User: The target is a bacterial transcription regulator PadR N-terminal domain-containing protein.

Target sequence: MPKEYLGEFEELVLTLVAALQEDAYGAAITDEIENRLKREVNLSAVHVTLYRLQDKGFIKSALGGATGERGGRRKRIYTVTSAGMAMLRAMKEARLDLWKMIPQLKTSGA

Starting nanobody, numbered sequentially along the chain: QVQLQESGGGLVQAGGSLRLSCAASGRTDEIILTGWYRQAPGKEREFVATIVANGFKNYADSVKGRFTISRDNAKNTVYLQMNSLKPEDTAVYYCAAIDRYIESPYVGIKDMAYWGQGTQVTVSS

Predicted structure:
Amino acid sequence: MPKEYLGEFEELVLTLVAALQEDAYGAAITDEIENRLKREVNLSAVHVTLYRLQDKGFIKSALGGATGERGGRRKRIYTVTSAGMAMLRAMKEARLDLWKMIPQLKTSGA
Amino acid sequence: QVQLQESGGGLVQAGGSLRLSCAASGRTDEIILTGWYRQAPGKEREFVATIVANGFKNYADSVKGRFTISRDNAKNTVYLQMNSLKPEDTAVYYCAAIDRYIESPYVGIKDMAYWGQGTQVTVSS
């Protein structure tokens, strides 16, 4: 299915939504990209990508209730759907298969 | 295709307010982000505000607290409410949009797929 392939940035954002669990909101995803990957990224680009992933059915969102006591402080929290997890697993497995073909990266005892 | 048309510009005294409108027509379901940019004479076009289809809004530091971007989905129109206007806000204001097929990790002026023709805002002292 050709159109089920995600672009590099989409895959990155989807992976972070999965990794951040109940803390997956736009600013947190942005912080992870900048701090962990040392990549400058603007917050609007992350939100555009989150919109695309939701439109494709790979994530869903809801407003967080715990921080809503102060009004206006609520965060939109994203979670990965079963389709999103299947996509992540398929992309991970495909990439690992290609990594196994690189002799310089093989390690014994793994 | 998408076409964007700005309106609402004009002459206003410092401290006054204006509301700009950006009406979209055509394949408007393809728009994922709409924004406002402005260009003063002899200067480069600069970011003012954006709104993503999911409701996320972003503003340039120079306009925070004074300008508000909003969207009316029923009318396919994005608004820029400009309050407490200053002479420095004088510029041609352009509406721009990104369609849903852009896969750039950047959302800058070079990523805009559609542009309006602009509306003049003049703030007199």
């Amino acid at each position: 299915m050709p159109k089920e392939y995600l672009g590099e940035f989409e895959e990155l954002v989807l992976t972070l939504v999965a990794a951040l669990q109940e803390d997956a909101y736009g600013a947190a995803i942005t912080d992870e990209i900048e701090n962990r990957l040392k990549r400058e990224v603007n917050l609007s680009a992350v939100h555009v990508t989150l919109y695309r992933l939701q439109d494709k059915g790979f994530i869903k969102s809801a407003l967080g209730g715990a921080t809503g006591e102060r009004g206006g402080r609520r965060k939109r929290i994203y979670t990965v759907t079963s389709a999103g997890m299947a996509m992540l697993r398929a992309m991970k497995e495909a990439r690992l298969d290609l990594w196994k073909m690189i002799p310089q990266l093989k390690t014994s005892g793994a | 295709q998408v076409q964007l048309q700005e309106s609402g510009g004009g002459l206003v005294q410092a401290g006054g307010s204006l509301r700009l409108s950006c009406a979209a027509s055509g394949r408007t379901d393809e728009i994922i982000l709409t924004g406002w940019y402005r260009q003063a004479p002899g200067k480069e076009r600069e970011f003012v505000a954006t709104i993503v289809a999911n409701g996320f809004k972003n503003y340039a530091d120079s306009v925070k607290g004074r300008f508000t971007i909003s969207r009316d989905n029923a009318k396919n129109t994005v608004y820029l409410q400009m309050n407490s206007l200053k002479p420095e806000d004088t510029a041609v204001y352009y509406c721009a949009a990104i369609d849903r097929y852009i896969e750039s990790p950047y959302v800058g002026i070079k990523d805009m797929a559609y542009w309006g023709q602009g509306t003049q805002v003049t703030v007199s002292s």

Model: Every structure and effect on binding here is a computed prediction rather than a measurement.

User: What do the nanobody mutations I32K and D99W do?

Model: Predicted affinity decreases sharply. The binder's Ile32, in CDR1, lies against target Val48, Tyr51 and Arg52, while Asp99 in CDR3 hydrogen-bonds to that arginine through its backbone. The candidate has no reliable placement. Lysine may suit this partly nonpolar, partly positive patch poorly, but either mutation could be responsible.

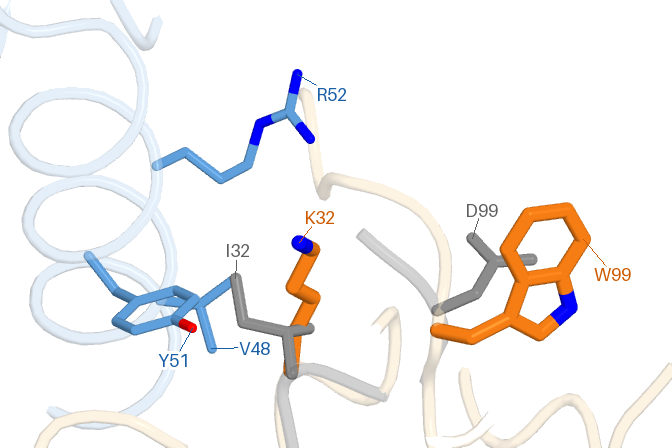
I32K and D99W with target Val48, Tyr51 and Arg52 (old side chains gray, new orange, target blue). Only one of the repeated predictions is pictured each time, with dashes for its possible hydrogen bonds; a bond that most other predictions lack is treated as absent in the text.

User: What about F56S in CDR2?

Model: It comes out behind in the prediction. The binder's Phe56 covers target Leu43, Ser44 and His47, and with serine the docking becomes uncertain. A small polar group probably cannot replace the ring's broad surface.

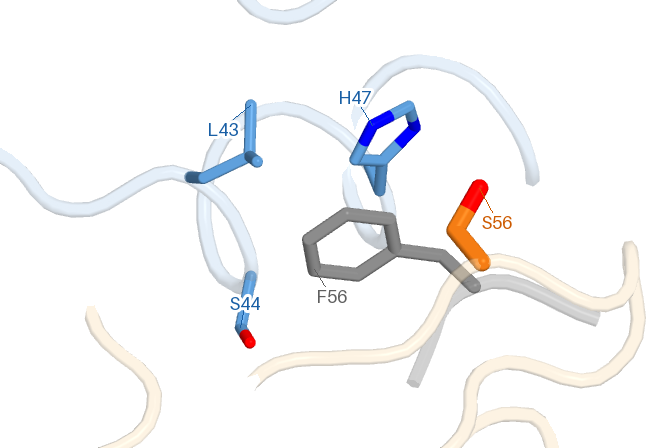
F56S with target Leu43, Ser44 and His47.

User: And N54Y?

Model: This is predicted to diminish binding. Asn54 in CDR2 hydrogen-bonds to target His47, whereas the tyrosine candidate finds no dependable position. The site may prefer a compact polar side chain.

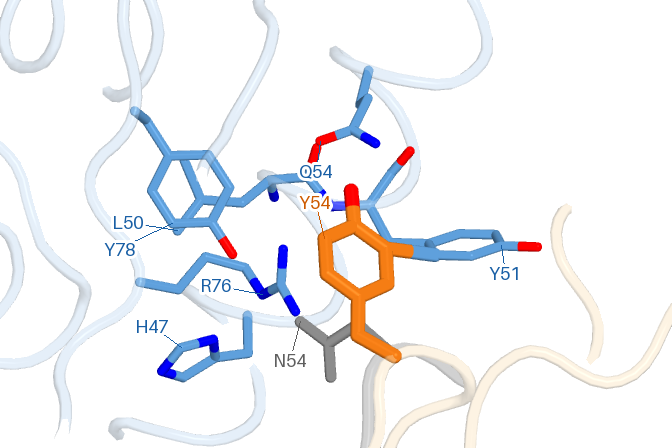
N54Y with target His47, Tyr51, Arg76 and Tyr78.

User: How do N58D and G108L fare?

Model: Predicted affinity stays about level, so neither is kept. Binder residue 58 only grazes target Ser44 in either form, and 108 makes no lasting contact.

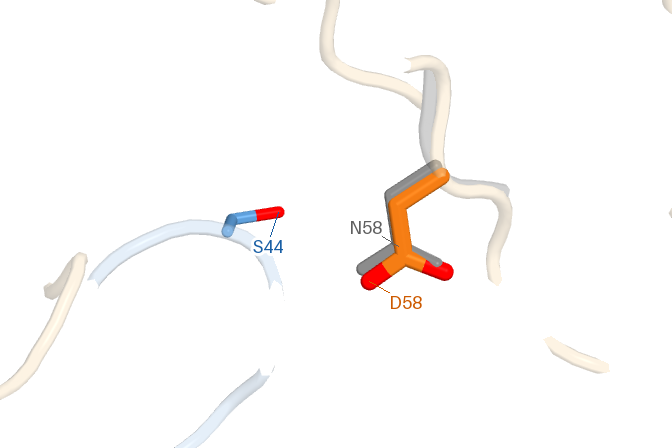
N58D with target Ser44.

User: Suppose I32V, N54V and F56H come together?

Model: The modelled interface deteriorates badly, leaving no trustworthy arrangement. The mutations shorten the side chain on target Val48, remove the hydrogen-bonding partner of target His47 and make the ring by target Leu43 more polar. Their effects cannot be separated.

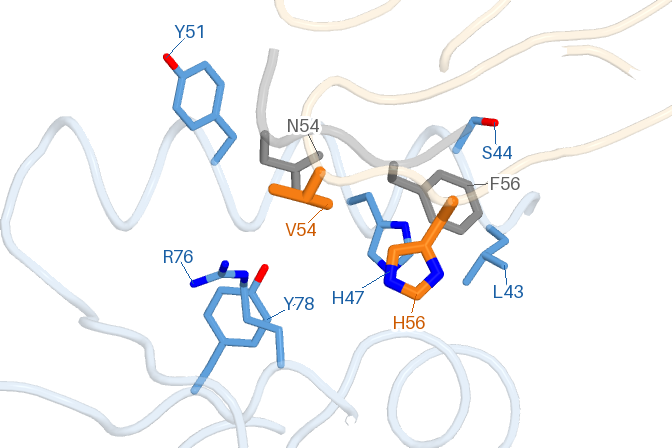
F56H and N54V with target Leu43, Ser44, His47 and Tyr51.

User: What happens with R100K and P105K in CDR3?

Model: The prediction hardly moves, and the starting design remains the running best. Binder residue 100 loses its salt bridge to target Asp55, and both it and Asp99 lose backbone bonds to target Arg52. Lys105 still meets target Phe9 but brings its positive charge near target Arg39. A new backbone bond from binder Val107 to target Asn42 may compensate.

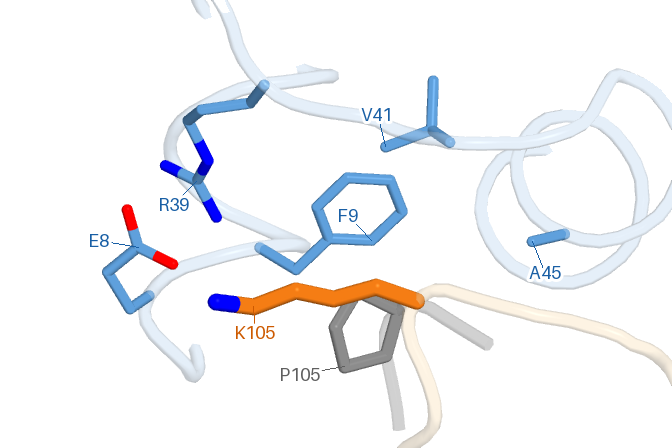
P105K with target Phe9, Arg39 and Val41.

User: And I32W with R100E?

Model: This candidate comes out far behind in the prediction and cannot be placed with confidence. Tryptophan may crowd the space isoleucine fills beside target Val48, while glutamate cannot keep arginine's salt bridge to target Asp55. The pair alone does not show which matters.

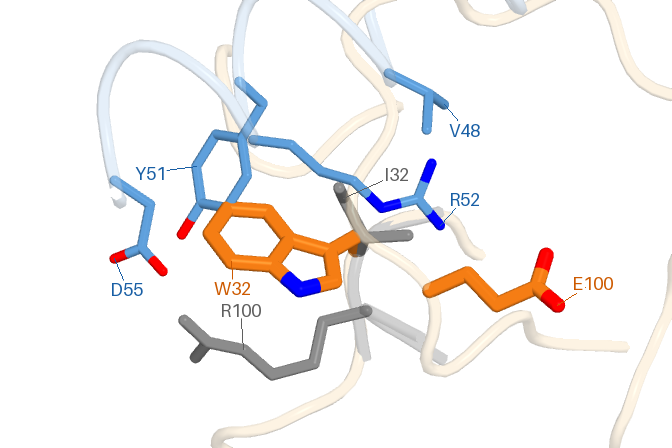
R100E and I32W laid onto the earlier pose, with target Val48, Tyr51, Arg52 and Asp55.

User: What do N54E, Y101N and I102E give?

Model: A large decrease in predicted affinity. Beforehand, binder Asn54 bonds to target His47, Tyr101 brushes target Arg52, and Ile102's backbone bonds to that arginine. Afterward the complex is too uncertain for contacts to explain the loss.

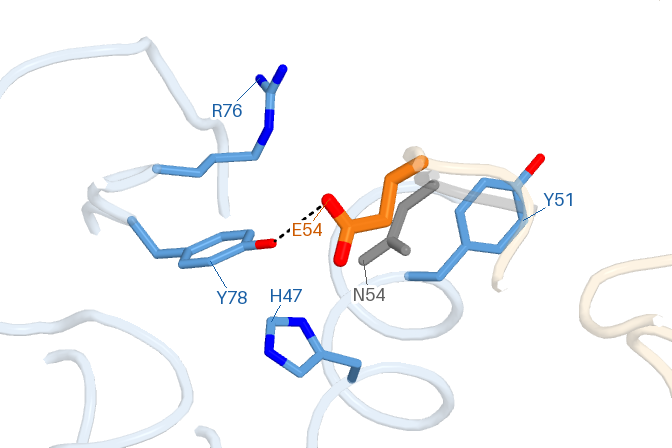
N54E with target His47, Tyr51, Arg76 and Tyr78.

User: How about R100K alone?

Model: Predicted binding is essentially unchanged, and the mutation is dropped. The binder's Arg100 has a backbone bond to target Arg52 and a salt bridge to target Asp55, while lysine merely skims both. Those links therefore seem dispensable.

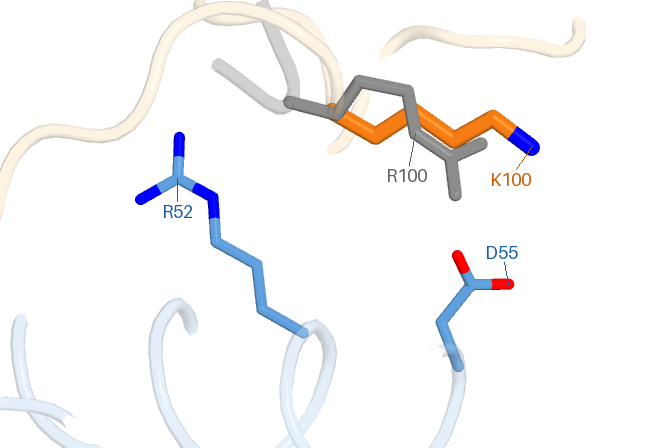
R100K with target Arg52 and Asp55.

User: What about N54D with R100E?

Model: Predicted affinity increases, making this the running best. The binder's Asp54 keeps the hydrogen bond to target His47 and adds one to target Tyr78. Glu100 makes no stable contact, but its neighbor Tyr101 now settles against target Glu10 and Val48 and hydrogen-bonds to target Thr49. The backbone bonds from CDR3 to target Arg52 disappear, as does binder Leu33's contact with target Val48. The loop seems to trade these for a better-seated tyrosine, though neither mutation can be credited alone.

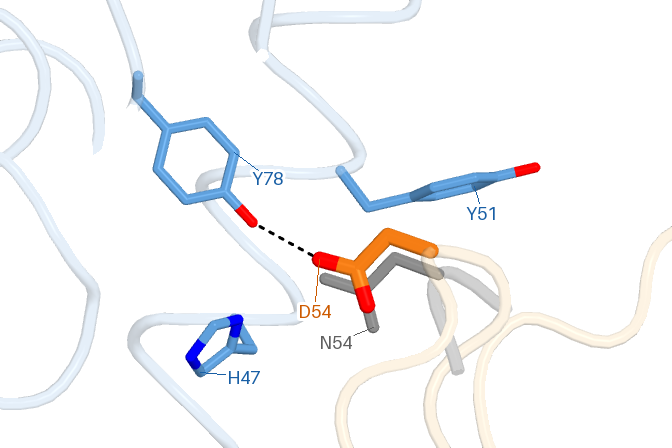
N54D with target His47, Tyr51 and Tyr78.

User: From there, what do A53G, E100K and V107F do?

Model: The modelled interface deteriorates. In the binder, Gly53 largely lets go of target Tyr51, Phe107 reaches target Val48, and Lys100 restores the salt bridge to target Asp55. Meanwhile Tyr101 loses its new contacts, which may be worth more than that bridge.

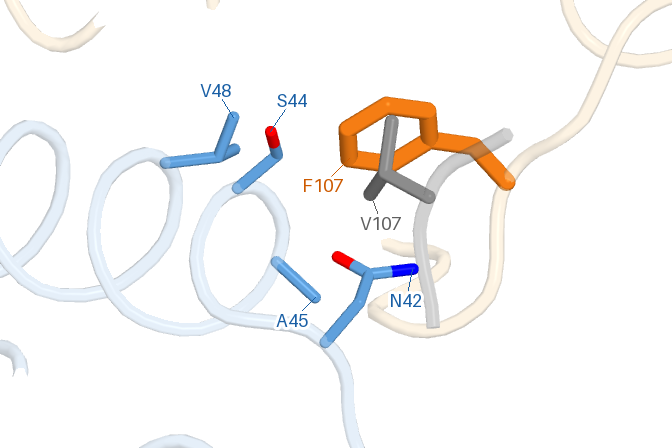
V107F with target Asn42, Ser44, Ala45 and Val48.

User: And I32Y plus Y106F?

Model: They are predicted to diminish binding greatly. Binder Ile32 rests on target Val48 and Tyr106 on target Asn42, but the candidate has no convincing docking. Every Ile32 replacement so far accompanies a large loss, suggesting a snug fit, although none occurs alone.

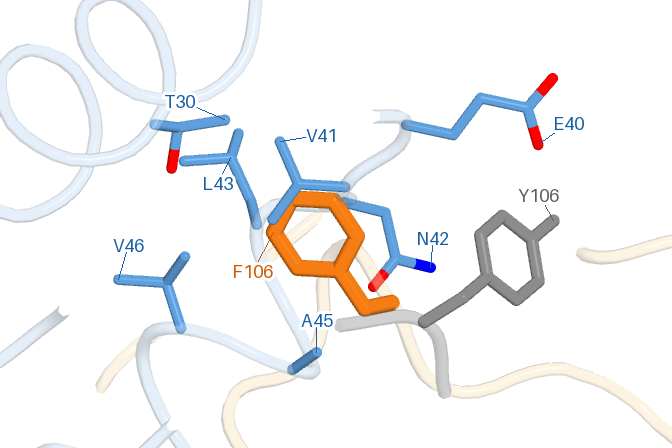
Y106F laid onto the earlier pose, with target Glu40, Val41 and Asn42.

User: What does P105G do?

Model: It comes out ahead in the prediction and joins the running best. Glycine gives up proline's contacts with target Phe9 and Val41 but keeps the backbone-to-backbone hydrogen bond with target Asn42. Binder Tyr106 gains contact with target Glu40, and binder Leu33 returns to target Val48. A more flexible backbone may let CDR3 settle more comfortably.

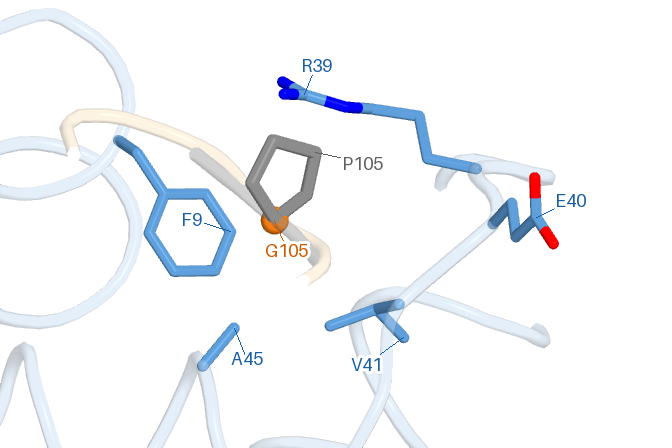
P105G with target Phe9, Glu40 and Val41.

User: How do D54N, N58D and E103D fare?

Model: The modelled interface improves, and all three carry forward. Binder Asp54, which by now just leans on target Tyr51, regains the bond to target His47 as asparagine. Residue 58 stays peripheral. Binder Asp103, like glutamate before it, touches target Gly7 and Phe9 and hydrogen-bonds to the backbone of target Glu8, Phe9 and Glu10. A short carboxylate may suit the exposed amides at this helix start, but the unchanged contacts there do not establish that.

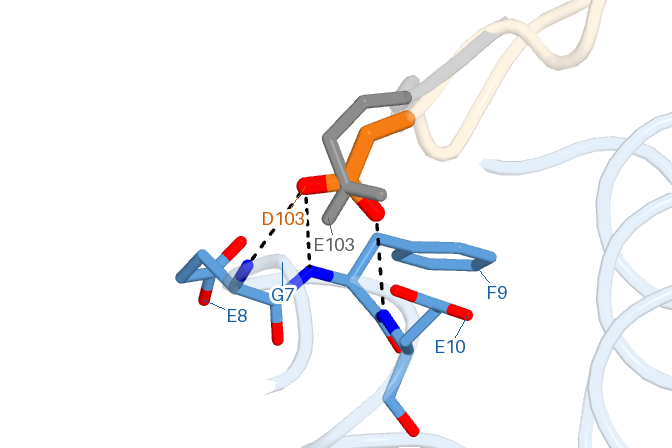
E103D with target Gly7, Glu8, Phe9 and Glu10.

User: What about D103R?

Model: Predicted affinity decreases steeply. Arginine removes the like-charge pairing with target Glu10, yet forfeits the backbone hydrogen bonds and only brushes target Phe9. Binder Tyr101 also loses its contact with target Val48 and its bond to target Thr49. Capping the helix with a hydrogen-bond acceptor apparently outweighs the nearby repulsion.

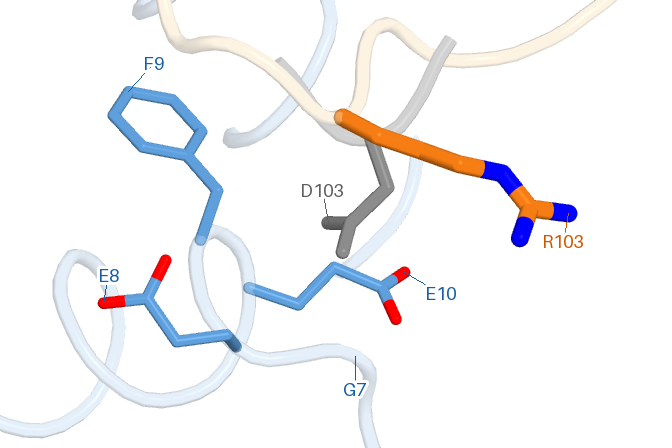
D103R with target Gly7, Glu8, Phe9 and Glu10.

User: And T50P, N54L and S104Y?

Model: The candidate falls far behind in the prediction. Binder Pro50 loses threonine's hydrogen bond to target Ser44. Leu54 stays on target Tyr51 but cannot bond to target His47, which also loses contact with binder Val52. Binder residue 104, previously marginal, gains a backbone bond to target Arg39, seemingly too little to offset the missing polar links.

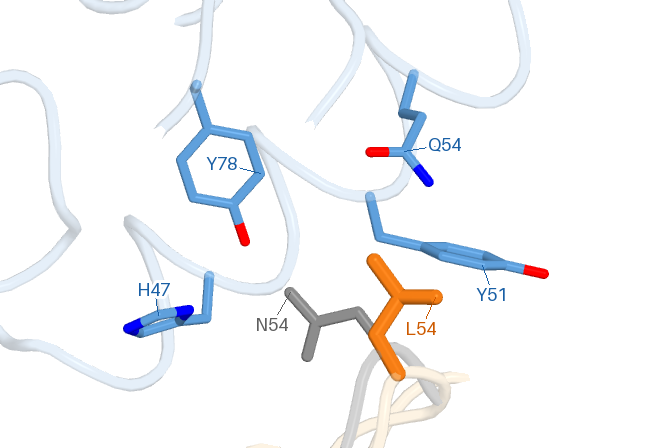
N54L with target His47, Tyr51, Gln54 and Tyr78.

User: What does V107F do by itself?

Model: It is predicted to diminish binding. Phenylalanine keeps valine's backbone bond to target Asn42 and contact with target Ala45, and extends to target Val48. However, binder Asn54 loses its bond to target His47, so the larger ring may nudge CDR2 out of place.

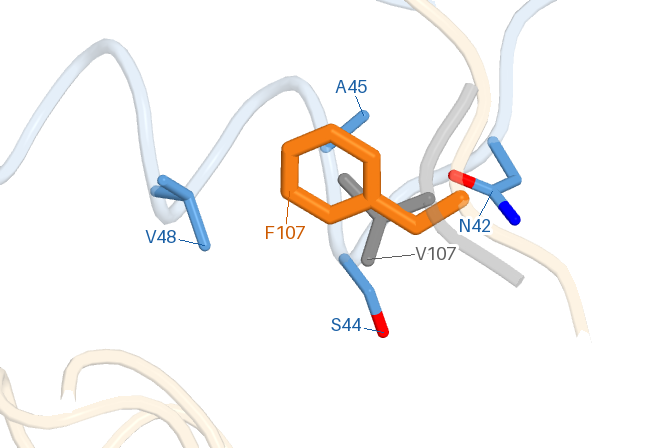
V107F with target Asn42, Ser44, Ala45 and Val48.

User: How about N54D and Y106V?

Model: The prediction is roughly a tie, so the running best stands. Binder Asp54 retains asparagine's bond to target His47 and contact with target Tyr51. Val106 touches target Glu40 and Val41, where tyrosine touches target Glu40 and Asn42, suggesting the ring is optional.

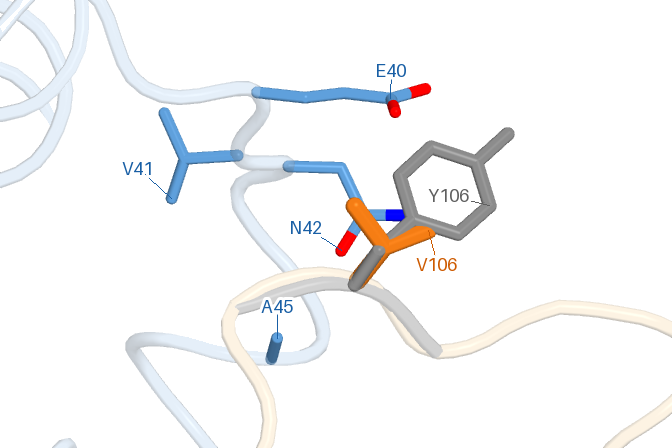
Y106V with target Glu40, Val41, Asn42 and Ala45.

User: And V52T, A53V and Y101N?

Model: The modelled interface deteriorates severely. Binder Asn101 hydrogen-bonds to target Arg52 but loses tyrosine's reach across target Glu10, Val48 and Thr49. Thr52 shifts from target His47 to Ser44, while Val53 stays on target Tyr51. Bonds to target His47 and the target Glu10 backbone also vanish, despite new ones to target Arg39. Losing the tyrosine is a plausible cause, though it is not isolated.

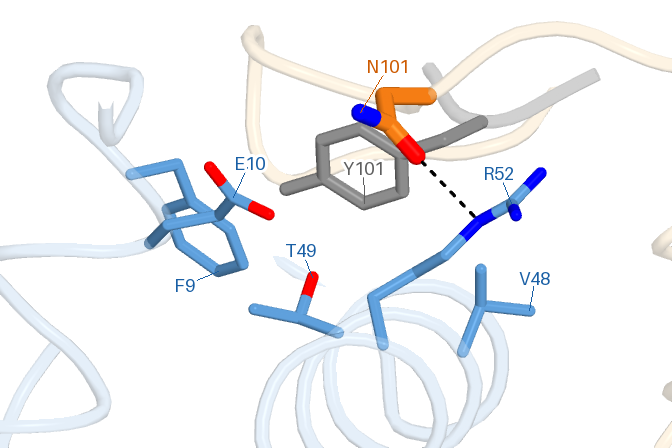
Y101N with target Glu10, Val48, Thr49 and Arg52.

User: Which design is best overall, and what does this target want?

Model: The design carrying N58D, R100E, E103D and P105G comes out far ahead of the start in the prediction, with a confidently modelled interface.

Its sequence: QVQLQESGGGLVQAGGSLRLSCAASGRTDEIILTGWYRQAPGKEREFVATIVANGFKDYADSVKGRFTISRDNAKNTVYLQMNSLKPEDTAVYYCAAIDEYIDSGYVGIKDMAYWGQGTQVTVSS

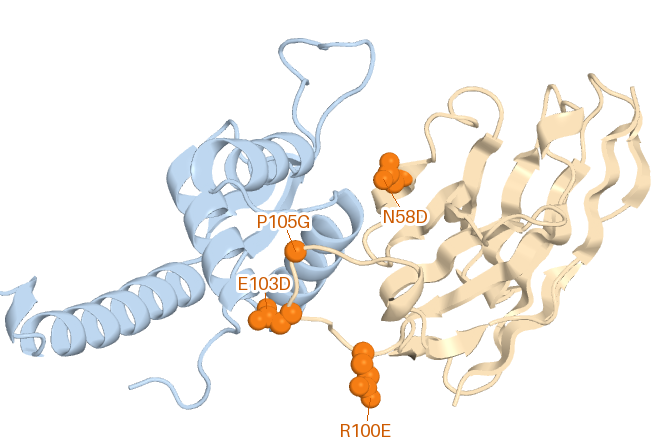
The whole final complex, with the target pale blue, the binder pale orange and side chains that differ from the start as orange spheres.

In CDR3, the predictions favor an acidic residue at 103 against the backbone of target Glu8 to Glu10, and tyrosine at 101 lying across target Val48 and bonding to target Thr49. They prefer glycine to proline at 105 and valine to phenylalanine at 107, with both backbones bonding to target Asn42.

In CDR2, they favor compact, polar asparagine or aspartate at 54 for target His47, and phenylalanine at 56 over target Leu43 and His47. Binder Thr50, bonding to target Ser44, and the nonpolar Ile32, Val52 and Ala53 around target Val48 and Tyr51 also look worth keeping, though that evidence comes from combined mutations.

They disfavor arginine at binder position 103, bulky rings at 54 or 107, and serine at 56. A salt bridge to target Asp55 appears unnecessary.